# Fitting a nanobody to a Eubacteriales transposase

A loop methionine, flexible and hydrophobic, stands out among the aromatic rings and scattered charges of this site. The target is a transposase family protein from Eubacteriales, possibly just one domain of it, and the binder is a nanobody. Every structure and binding outcome here comes from computation, and none has been measured.

Target: MFNFLEMFEKSLGLKEPWKVTKAQFIEENRSVHVYVEADKNAEYPCPECNKMCKRYDYEDKERTWRHADVMLYPCFVHCMMPTVKCEEHGINVTDAPWESINPLP

Starting binder: QVQLQESGGGLVQAGGSLRLSCAASGSISSDYFMGWYRQAPGKQRELVAVIYEDPPRYADSVKGRFTISRDNAKNTVYLQMDSLRPEDTAVYYCNAVDFDYIAVAYWGQGTQVTVSS

Numbering runs sequentially along each chain and follows no antibody scheme. Each variant carries several swaps in the binder and is compared with the parent, the best design so far.

## Variant 1

Problem: Would glycine 35 to alanine, arginine 57 to isoleucine and tyrosine 101 to asparagine change binding?

Solution: Yes, predicted binding is weaker, so the parent stays. In the parent, CDR2's Arg57 lies against target Leu72 and Tyr73 and hydrogen-bonds to the Leu72 backbone, which isoleucine's side chain cannot do. CDR3's Tyr101 rests on target Lys22, while Gly35 grazes target Met71. The variant has no reliable pose, so its contacts are unknown.

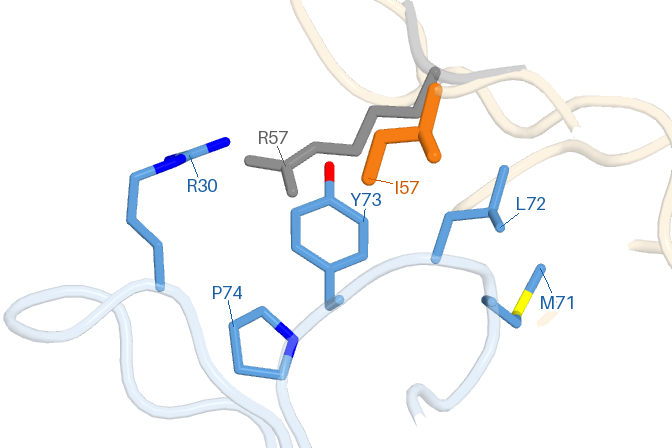
Arginine 57 to isoleucine, overlaid on the parent's pose near target Arg30, Leu72 and Tyr73, with the old side chain gray, the new orange and the target blue. In every panel, a dashed line is a polar contact in that particular model; the text follows the consensus of the predictions, so the two can differ.

## Variant 2

Problem: Are phenylalanine 33 to proline, tyrosine 101 to arginine and valine 104 to threonine predicted to strengthen or weaken binding?

Solution: They are predicted to weaken it. CDR1's Phe33 normally nestles against target Phe25, Met71 and Tyr73, and Val104 against target Met1. The variant's placement is uncertain, but proline probably covers less of that hydrophobic patch, and Arg101 might repel target Lys22.

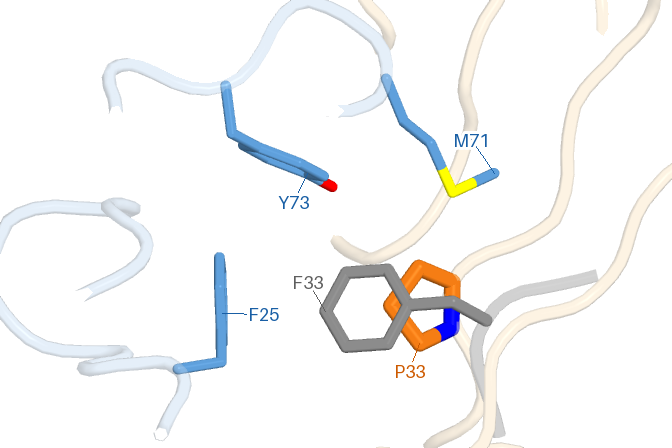
Phenylalanine 33 to proline, beside target Phe25, Met71 and Tyr73.

## Variant 3

Problem: Is the interaction likely to be reinforced by phenylalanine 33 to leucine, arginine 57 to glutamate and alanine 105 to glycine?

Solution: No, it is likely undermined, and no dependable pose emerges. Leucine lacks the ring that meets the target's aromatics. Glutamate could attract target Arg30 but cannot donate Arg57's hydrogen bond, and glycine removes the methyl resting on target Phe4.

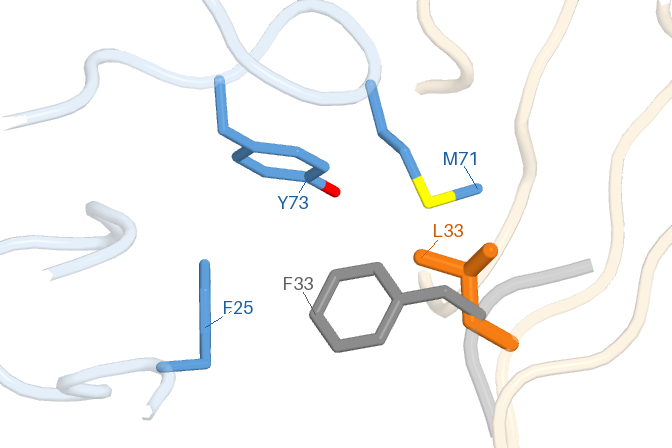
Phenylalanine 33 to leucine, overlaid on the parent's pose by target Phe25, Met71 and Tyr73.

## Variant 4

Problem: True or false: phenylalanine 33 to serine, phenylalanine 99 to leucine and isoleucine 102 to leucine would favor binding.

Solution: False; they are predicted to disfavor it. The parent's Phe99 sits among target Phe4, Phe8, Phe25, Val32 and Met71, whereas Ile102 only brushes target Leu5. Removing both rings plausibly leaves hydrophobic surface uncovered, though the pose is too uncertain to tell.

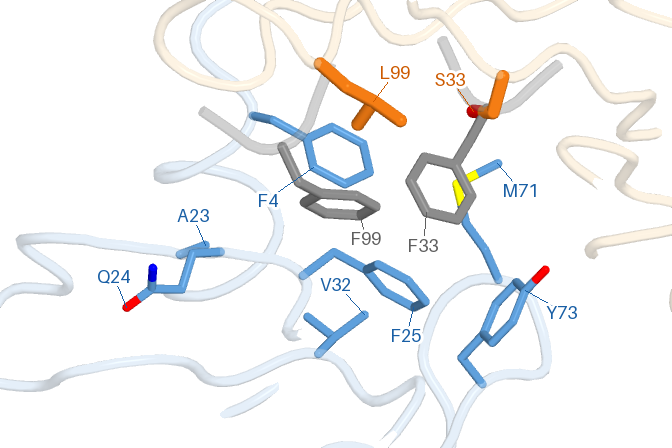
Phenylalanine 99 to leucine and phenylalanine 33 to serine, overlaid on the parent's pose near target Phe4, Phe25 and Met71.

## Variant 5

Problem: Tell me whether arginine 57 to isoleucine, phenylalanine 99 to histidine and alanine 103 to tryptophan leave binding better or worse.

Solution: Worse, by prediction, and without a trustworthy pose. Histidine brings polarity into Phe99's oily surroundings. Tryptophan may crowd the spot where Ala103 pairs backbones with target Phe4, and Arg57's hydrogen-bonding group is gone too.

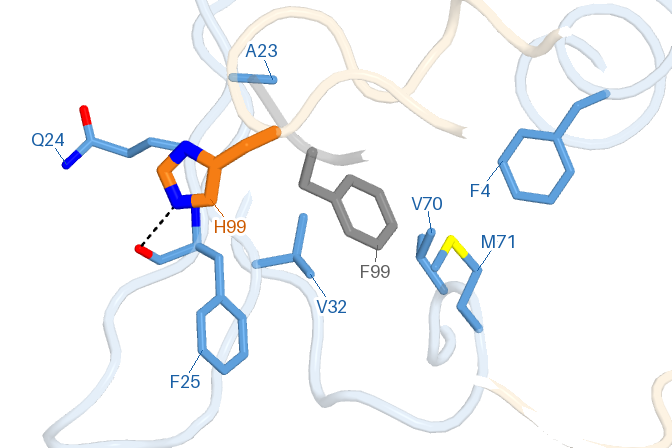
Phenylalanine 99 to histidine, among target Phe4, Phe25, Val32 and Met71.

## Variant 6

Problem: Give me a call on phenylalanine 33 to proline with tyrosine 52 to serine: keep, cut or indifferent?

Solution: Cut; predicted binding worsens. CDR2's Tyr52 hydrogen-bonds to target Glu27 and, like Phe33, leans on target Phe25. The model cannot place this variant securely, perhaps because both rings are missing from that strand residue.

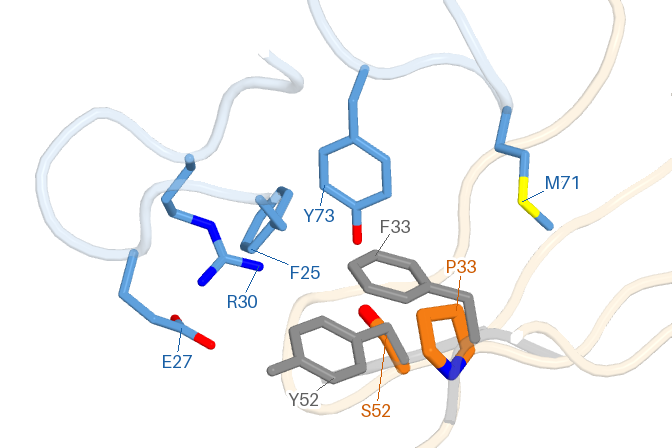
Tyrosine 52 to serine and phenylalanine 33 to proline, overlaid on the parent's pose near target Phe25 and Glu27.

## Variant 7

Problem: Would tyrosine 52 to glycine, valine 97 to lysine and phenylalanine 99 to arginine alter binding?

Solution: Yes, it is expected to weaken. Val97 and Phe99 both touch target Phe4 and Met71, where burying positive charges should be costly, and glycine abandons Tyr52's side-chain contacts. No firm pose is available to check this.

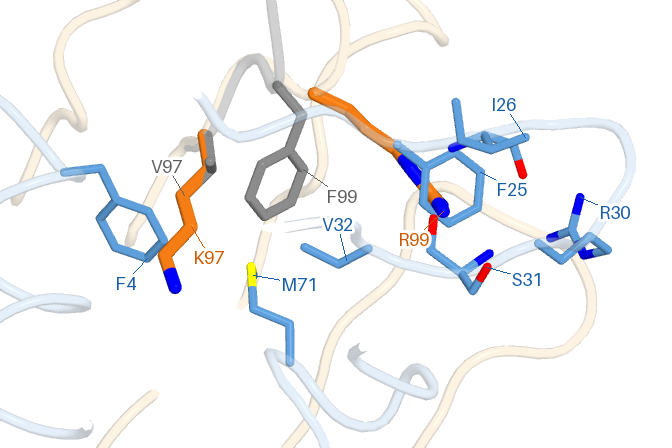
Phenylalanine 99 to arginine and valine 97 to lysine, overlaid on the parent's pose near target Phe4, Phe25 and Met71.

## Variant 8

Problem: Are phenylalanine 33 to serine, glycine 35 to proline and tyrosine 106 to phenylalanine predicted to strengthen or weaken binding?

Solution: The prediction is weaker binding, with the pose unresolved. Serine gives up Phe33's hydrophobic bulk, and proline may distort the binder's strand beside target Met71. Position 106, which meets target Met1, loses only a hydroxyl.

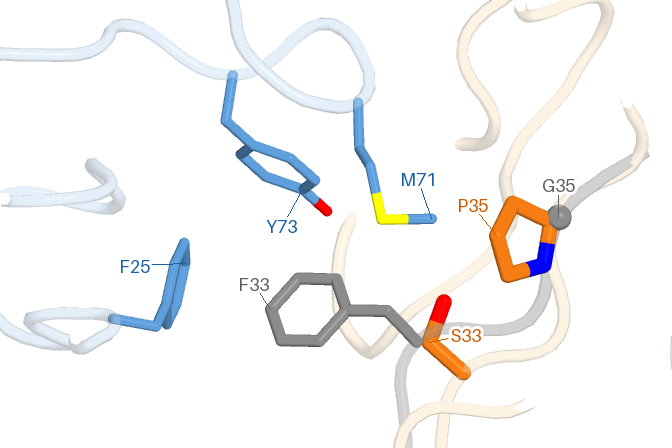
Phenylalanine 33 to serine and glycine 35 to proline, overlaid on the parent's pose by target Phe25, Met71 and Tyr73.

## Variant 9

Problem: Are phenylalanine 33 to tyrosine, aspartate 100 to serine and alanine 105 to proline likely to reinforce the interaction?

Solution: No, they likely undermine it. Ala105 shares a backbone hydrogen bond with target Phe2, and proline has no amide hydrogen to offer. Tyrosine's hydroxyl may fit the hydrophobic patch poorly, while Asp100 hardly reaches target Ala23. With placement uncertain, these remain guesses.

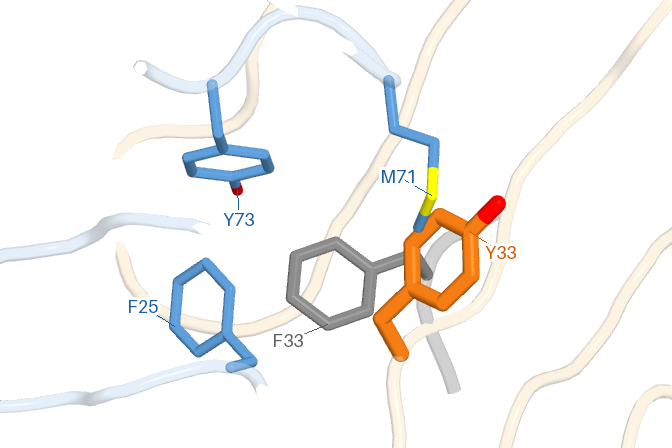
Phenylalanine 33 to tyrosine, beside target Phe25, Met71 and Tyr73.

## Variant 10

Problem: True or false: proline 55 to arginine, aspartate 100 to serine and tyrosine 101 to aspartate would favor binding.

Solution: True; predicted binding improves greatly, making this the parent. The pose shifts. Asp101 drops tyrosine's contact with target Lys22, and Phe99 leaves target Phe4 and Phe8. Ile102 now packs against target Ala23 and Gln24, taking over the backbone hydrogen bond to Ala23.

Ser100 makes only glancing contact, and Arg55 approaches the like-charged target Arg30. The benefit therefore probably comes from reseating CDR3, though no single swap can be credited.

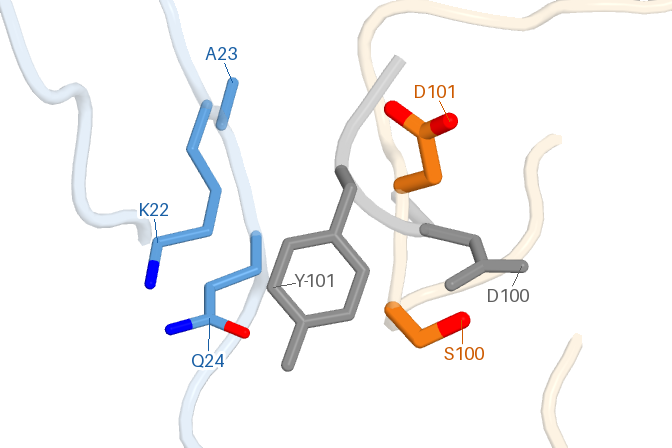
Tyrosine 101 to aspartate and aspartate 100 to serine, by target Lys22, Ala23 and Gln24.

## Variant 11

Problem: Tell me whether aspartate 98 to leucine and alanine 105 to glutamate leave binding better or worse.

Solution: Better, the model predicts, so both carry forward. Like alanine, Glu105 touches target Phe4, but it also reaches target Asn3 and hydrogen-bonds to the Phe4 backbone. A carboxylate suits exposed amides near the start of a helix. Ile102 also gains Phe4, while framework Trp107 loses a hydrogen bond to target Phe2. Position 98 has no steady contact either way, so any effect there is presumably indirect.

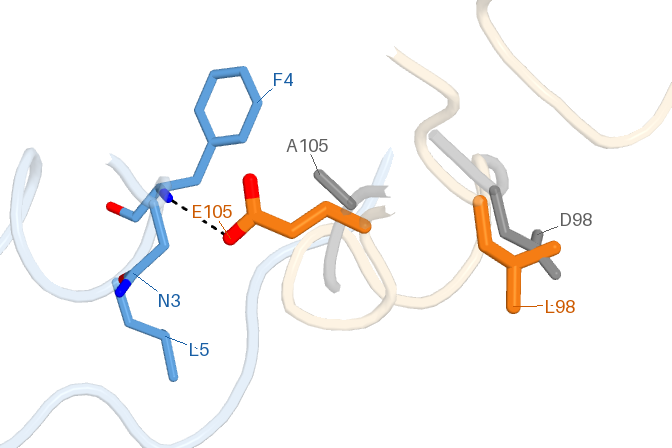
Alanine 105 to glutamate and aspartate 98 to leucine, with target Asn3, Phe4 and Leu5.

## Variant 12

Problem: Give me a call on phenylalanine 33 to tyrosine, arginine 57 to glycine and aspartate 101 to glycine: keep, cut or indifferent?

Solution: Cut; predicted binding falls sharply and no credible pose remains. Glycine removes the side chain gripping target Leu72 and Tyr73, and at 101 it may loosen CDR3. The added hydroxyl at 33 is again a suspect.

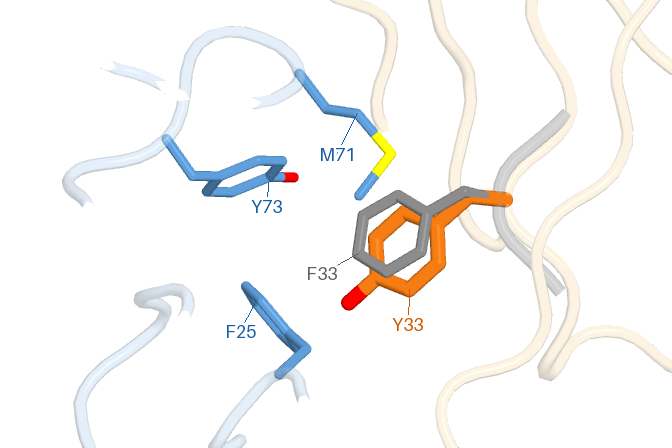
Phenylalanine 33 to tyrosine, overlaid on the parent's pose by target Phe25, Met71 and Tyr73.

## Variant 13

Problem: Would arginine 55 to tyrosine and arginine 57 to leucine make any difference to binding?

Solution: Yes, modelled binding is far weaker, with no convincing pose. Removing positive charge near target Arg30 might seem helpful, but leucine cannot reproduce Arg57's hydrogen bond to target Leu72. A ring at 55 may also fit badly.

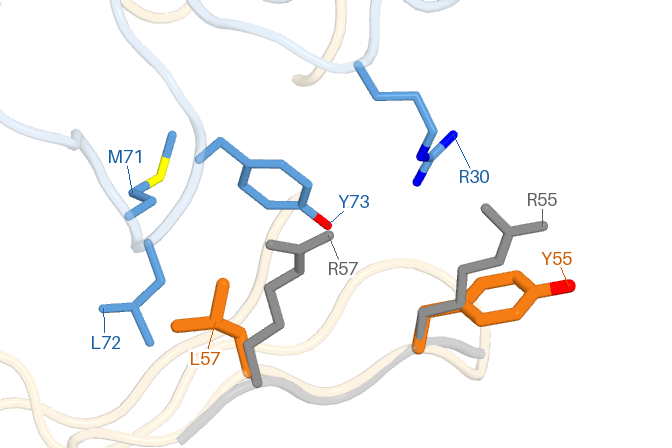
Arginine 57 to leucine and arginine 55 to tyrosine, overlaid on the parent's pose near target Arg30, Leu72 and Tyr73.

## Variant 14

Problem: Are aspartate 101 to tyrosine and glutamate 105 to glutamine predicted to strengthen or weaken binding?

Solution: They are predicted to weaken it greatly. Tyr101 returns to target Lys22 and the pose shifts. Phe99 moves back onto target Phe4, displacing Ile102 and losing its own backbone bond to target Phe25. Neutral Gln105 still touches Phe4 but loses the hydrogen bond. Either swap could be undoing the earlier gains.

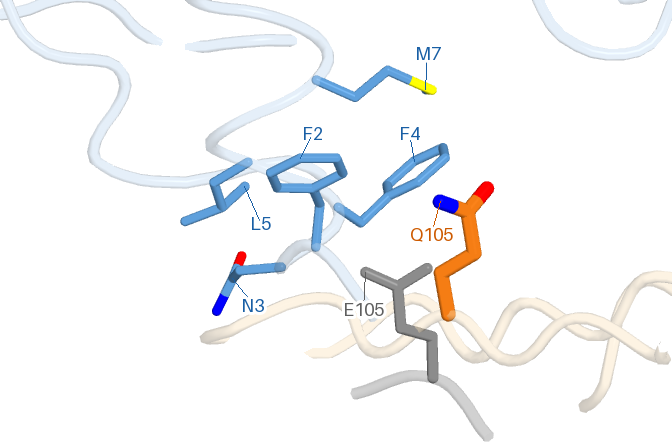
Glutamate 105 to glutamine, by target Phe2, Asn3 and Phe4.

## Variant 15

Problem: Is the interaction likely to be reinforced by tyrosine 52 to glutamate, arginine 55 to phenylalanine and alanine 59 to asparagine?

Solution: No, it is likely badly undermined. Glu52 gains a salt bridge to target Arg30, but trades a hydrogen bond with target Glu27 for a like-charge encounter. Phe55 lies against Arg30, Asn59 still only skims target Leu72, and Ile102 loses target Val32. Repulsion and the missing ring at 52 are plausible causes.

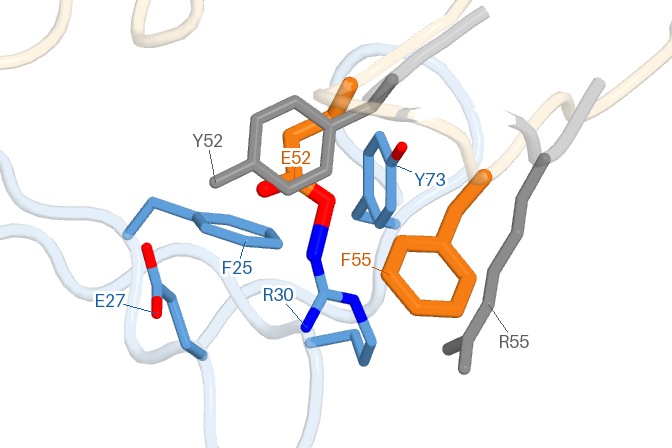
Tyrosine 52 to glutamate and arginine 55 to phenylalanine, near target Phe25, Glu27 and Arg30.

## Variant 16

Problem: True or false: arginine 57 to isoleucine, phenylalanine 99 to tryptophan and isoleucine 102 to tryptophan would favor binding.

Solution: False; the prediction strongly disfavors it and yields no settled pose. Ile102 fits among target Phe4, Ala23, Gln24 and Val32, with Phe99 alongside on target Phe25. Two tryptophans may overfill this space, although losing Arg57 could also account for the drop.

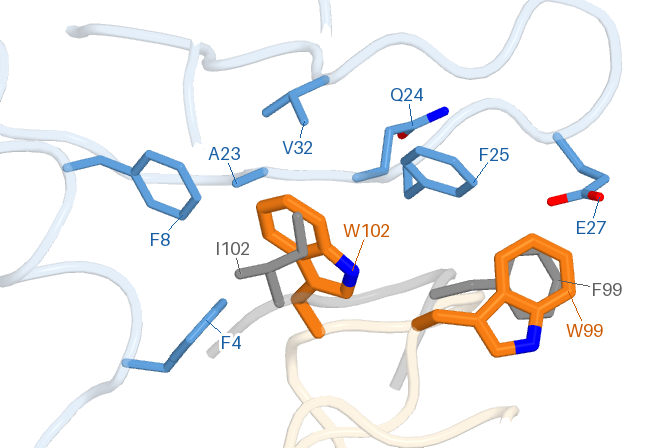
Isoleucine 102 and phenylalanine 99 to tryptophan, among target Phe4, Ala23, Phe25 and Val32.

## Variant 17

Problem: Tell me whether aspartate 31 to asparagine, glutamate 53 to lysine and isoleucine 102 to leucine leave binding better or worse.

Solution: Better, as computed, and this becomes the parent. Lys53 turns a like-charge pairing with target Glu27 into a salt bridge, an appealing explanation that the grouped swaps cannot prove. Leu102 keeps the backbone bond to target Ala23 and exchanges target Val32 for Met71, which Val97 releases. Trp107 regains its bond to target Phe2, while position 31 still makes no lasting contact.

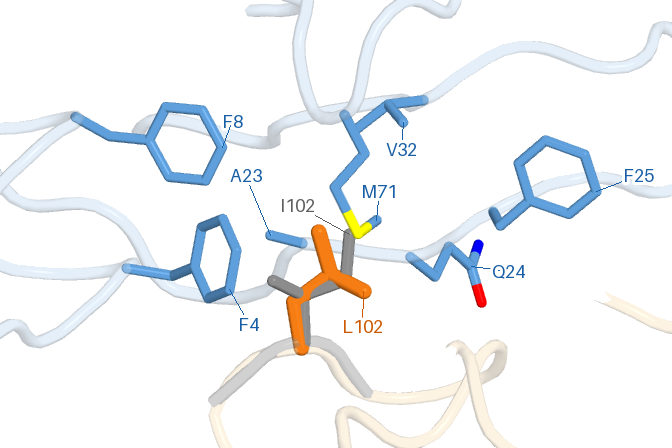
Isoleucine 102 to leucine, among target Phe4, Ala23, Val32 and Met71.

## Variant 18

Problem: Give me a call on tyrosine 52 to phenylalanine, tyrosine 58 to methionine and alanine 59 to isoleucine: keep, cut or indifferent?

Solution: Indifferent; predicted binding is about flat, so the parent stays. Phe52 keeps target Phe25 but loses the hydrogen bond to target Glu27. Ile59 settles against target Leu72, which Met58, like tyrosine, only grazes, and Leu102 loses target Phe4. Either the hydroxyl is dispensable or the new packing compensates.

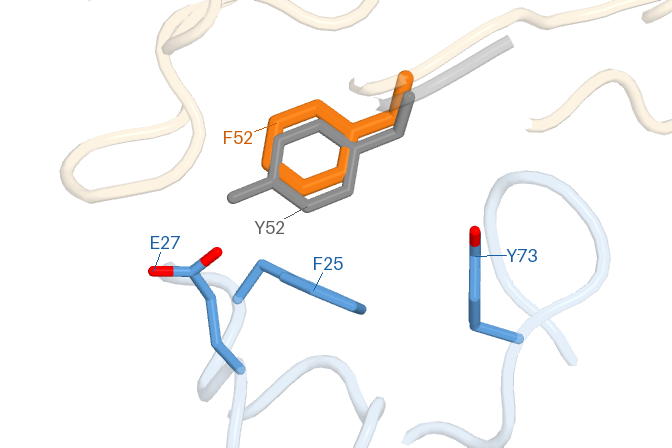
Tyrosine 52 to phenylalanine, beside target Phe25, Glu27 and Tyr73.

## Variant 19

Problem: Would arginine 55 to glutamine and serine 100 to arginine change binding?

Solution: No, predicted binding is essentially unchanged, and the parent stays. Gln55 replaces like-charge packing against target Arg30 with a hydrogen bond, while Arg100, like serine, only skirts target Lys22, Ala23 and Gln24. The contacts do not explain why the friendlier pairing brings no gain.

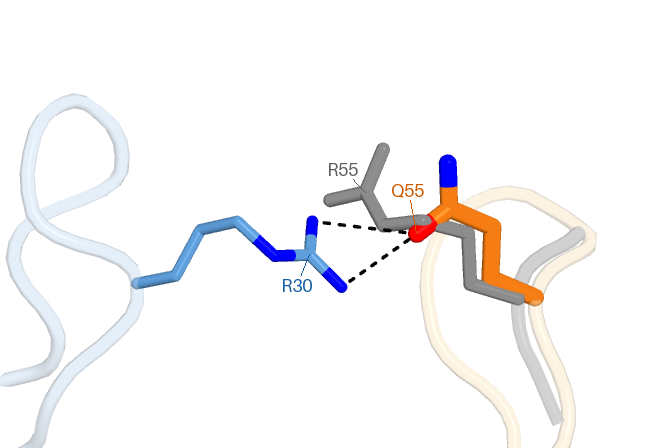
Arginine 55 to glutamine, beside target Arg30.

## What this target wants

The best design is variant 17, which includes the swaps from variants 10 and 11. Its modelled interface is confident, and its predicted binding is far better than the starting binder's.

Final binder: QVQLQESGGGLVQAGGSLRLSCAASGSISSNYFMGWYRQAPGKQRELVAVIYKDRPRYADSVKGRFTISRDNAKNTVYLQMDSLRPEDTAVYYCNAVLFSDLAVEYWGQGTQVTVSS

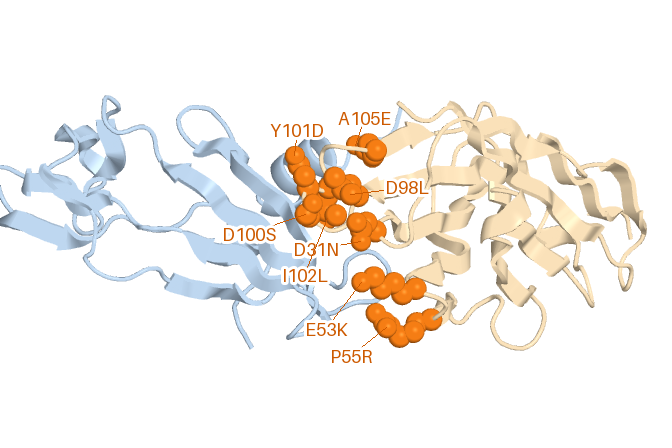
The final complex, with the target pale blue, the binder pale orange and side chains that differ from the start as orange spheres.

The predictions favor a hydrophobic center around target Phe4, Phe25, Met71 and Tyr73, covered by binder Phe33, Phe99, a ring at 52 and a medium aliphatic side chain at 102. They favor backbone pairing of binder 99 and 102 with target Phe25 and Ala23, an arrangement seen with aspartate at 101. Framework Leu47 and Trp107, never varied, cover target Leu72 and Phe2.

Around that center, the favored designs have Arg57 bonding to the target's Leu72 backbone, Glu105 bonding to its Phe4 backbone, and Lys53 opposite its Glu27. Binder positions 55, 58, 59 and 100 appear more tolerant.

The predictions discourage replacing binder Phe33 or Arg57, putting charges at 97 and 99, crowding CDR3 with tryptophans, and setting an acid against target Glu27. Because the swaps always come in groups, each preference is an inference from the pattern across variants.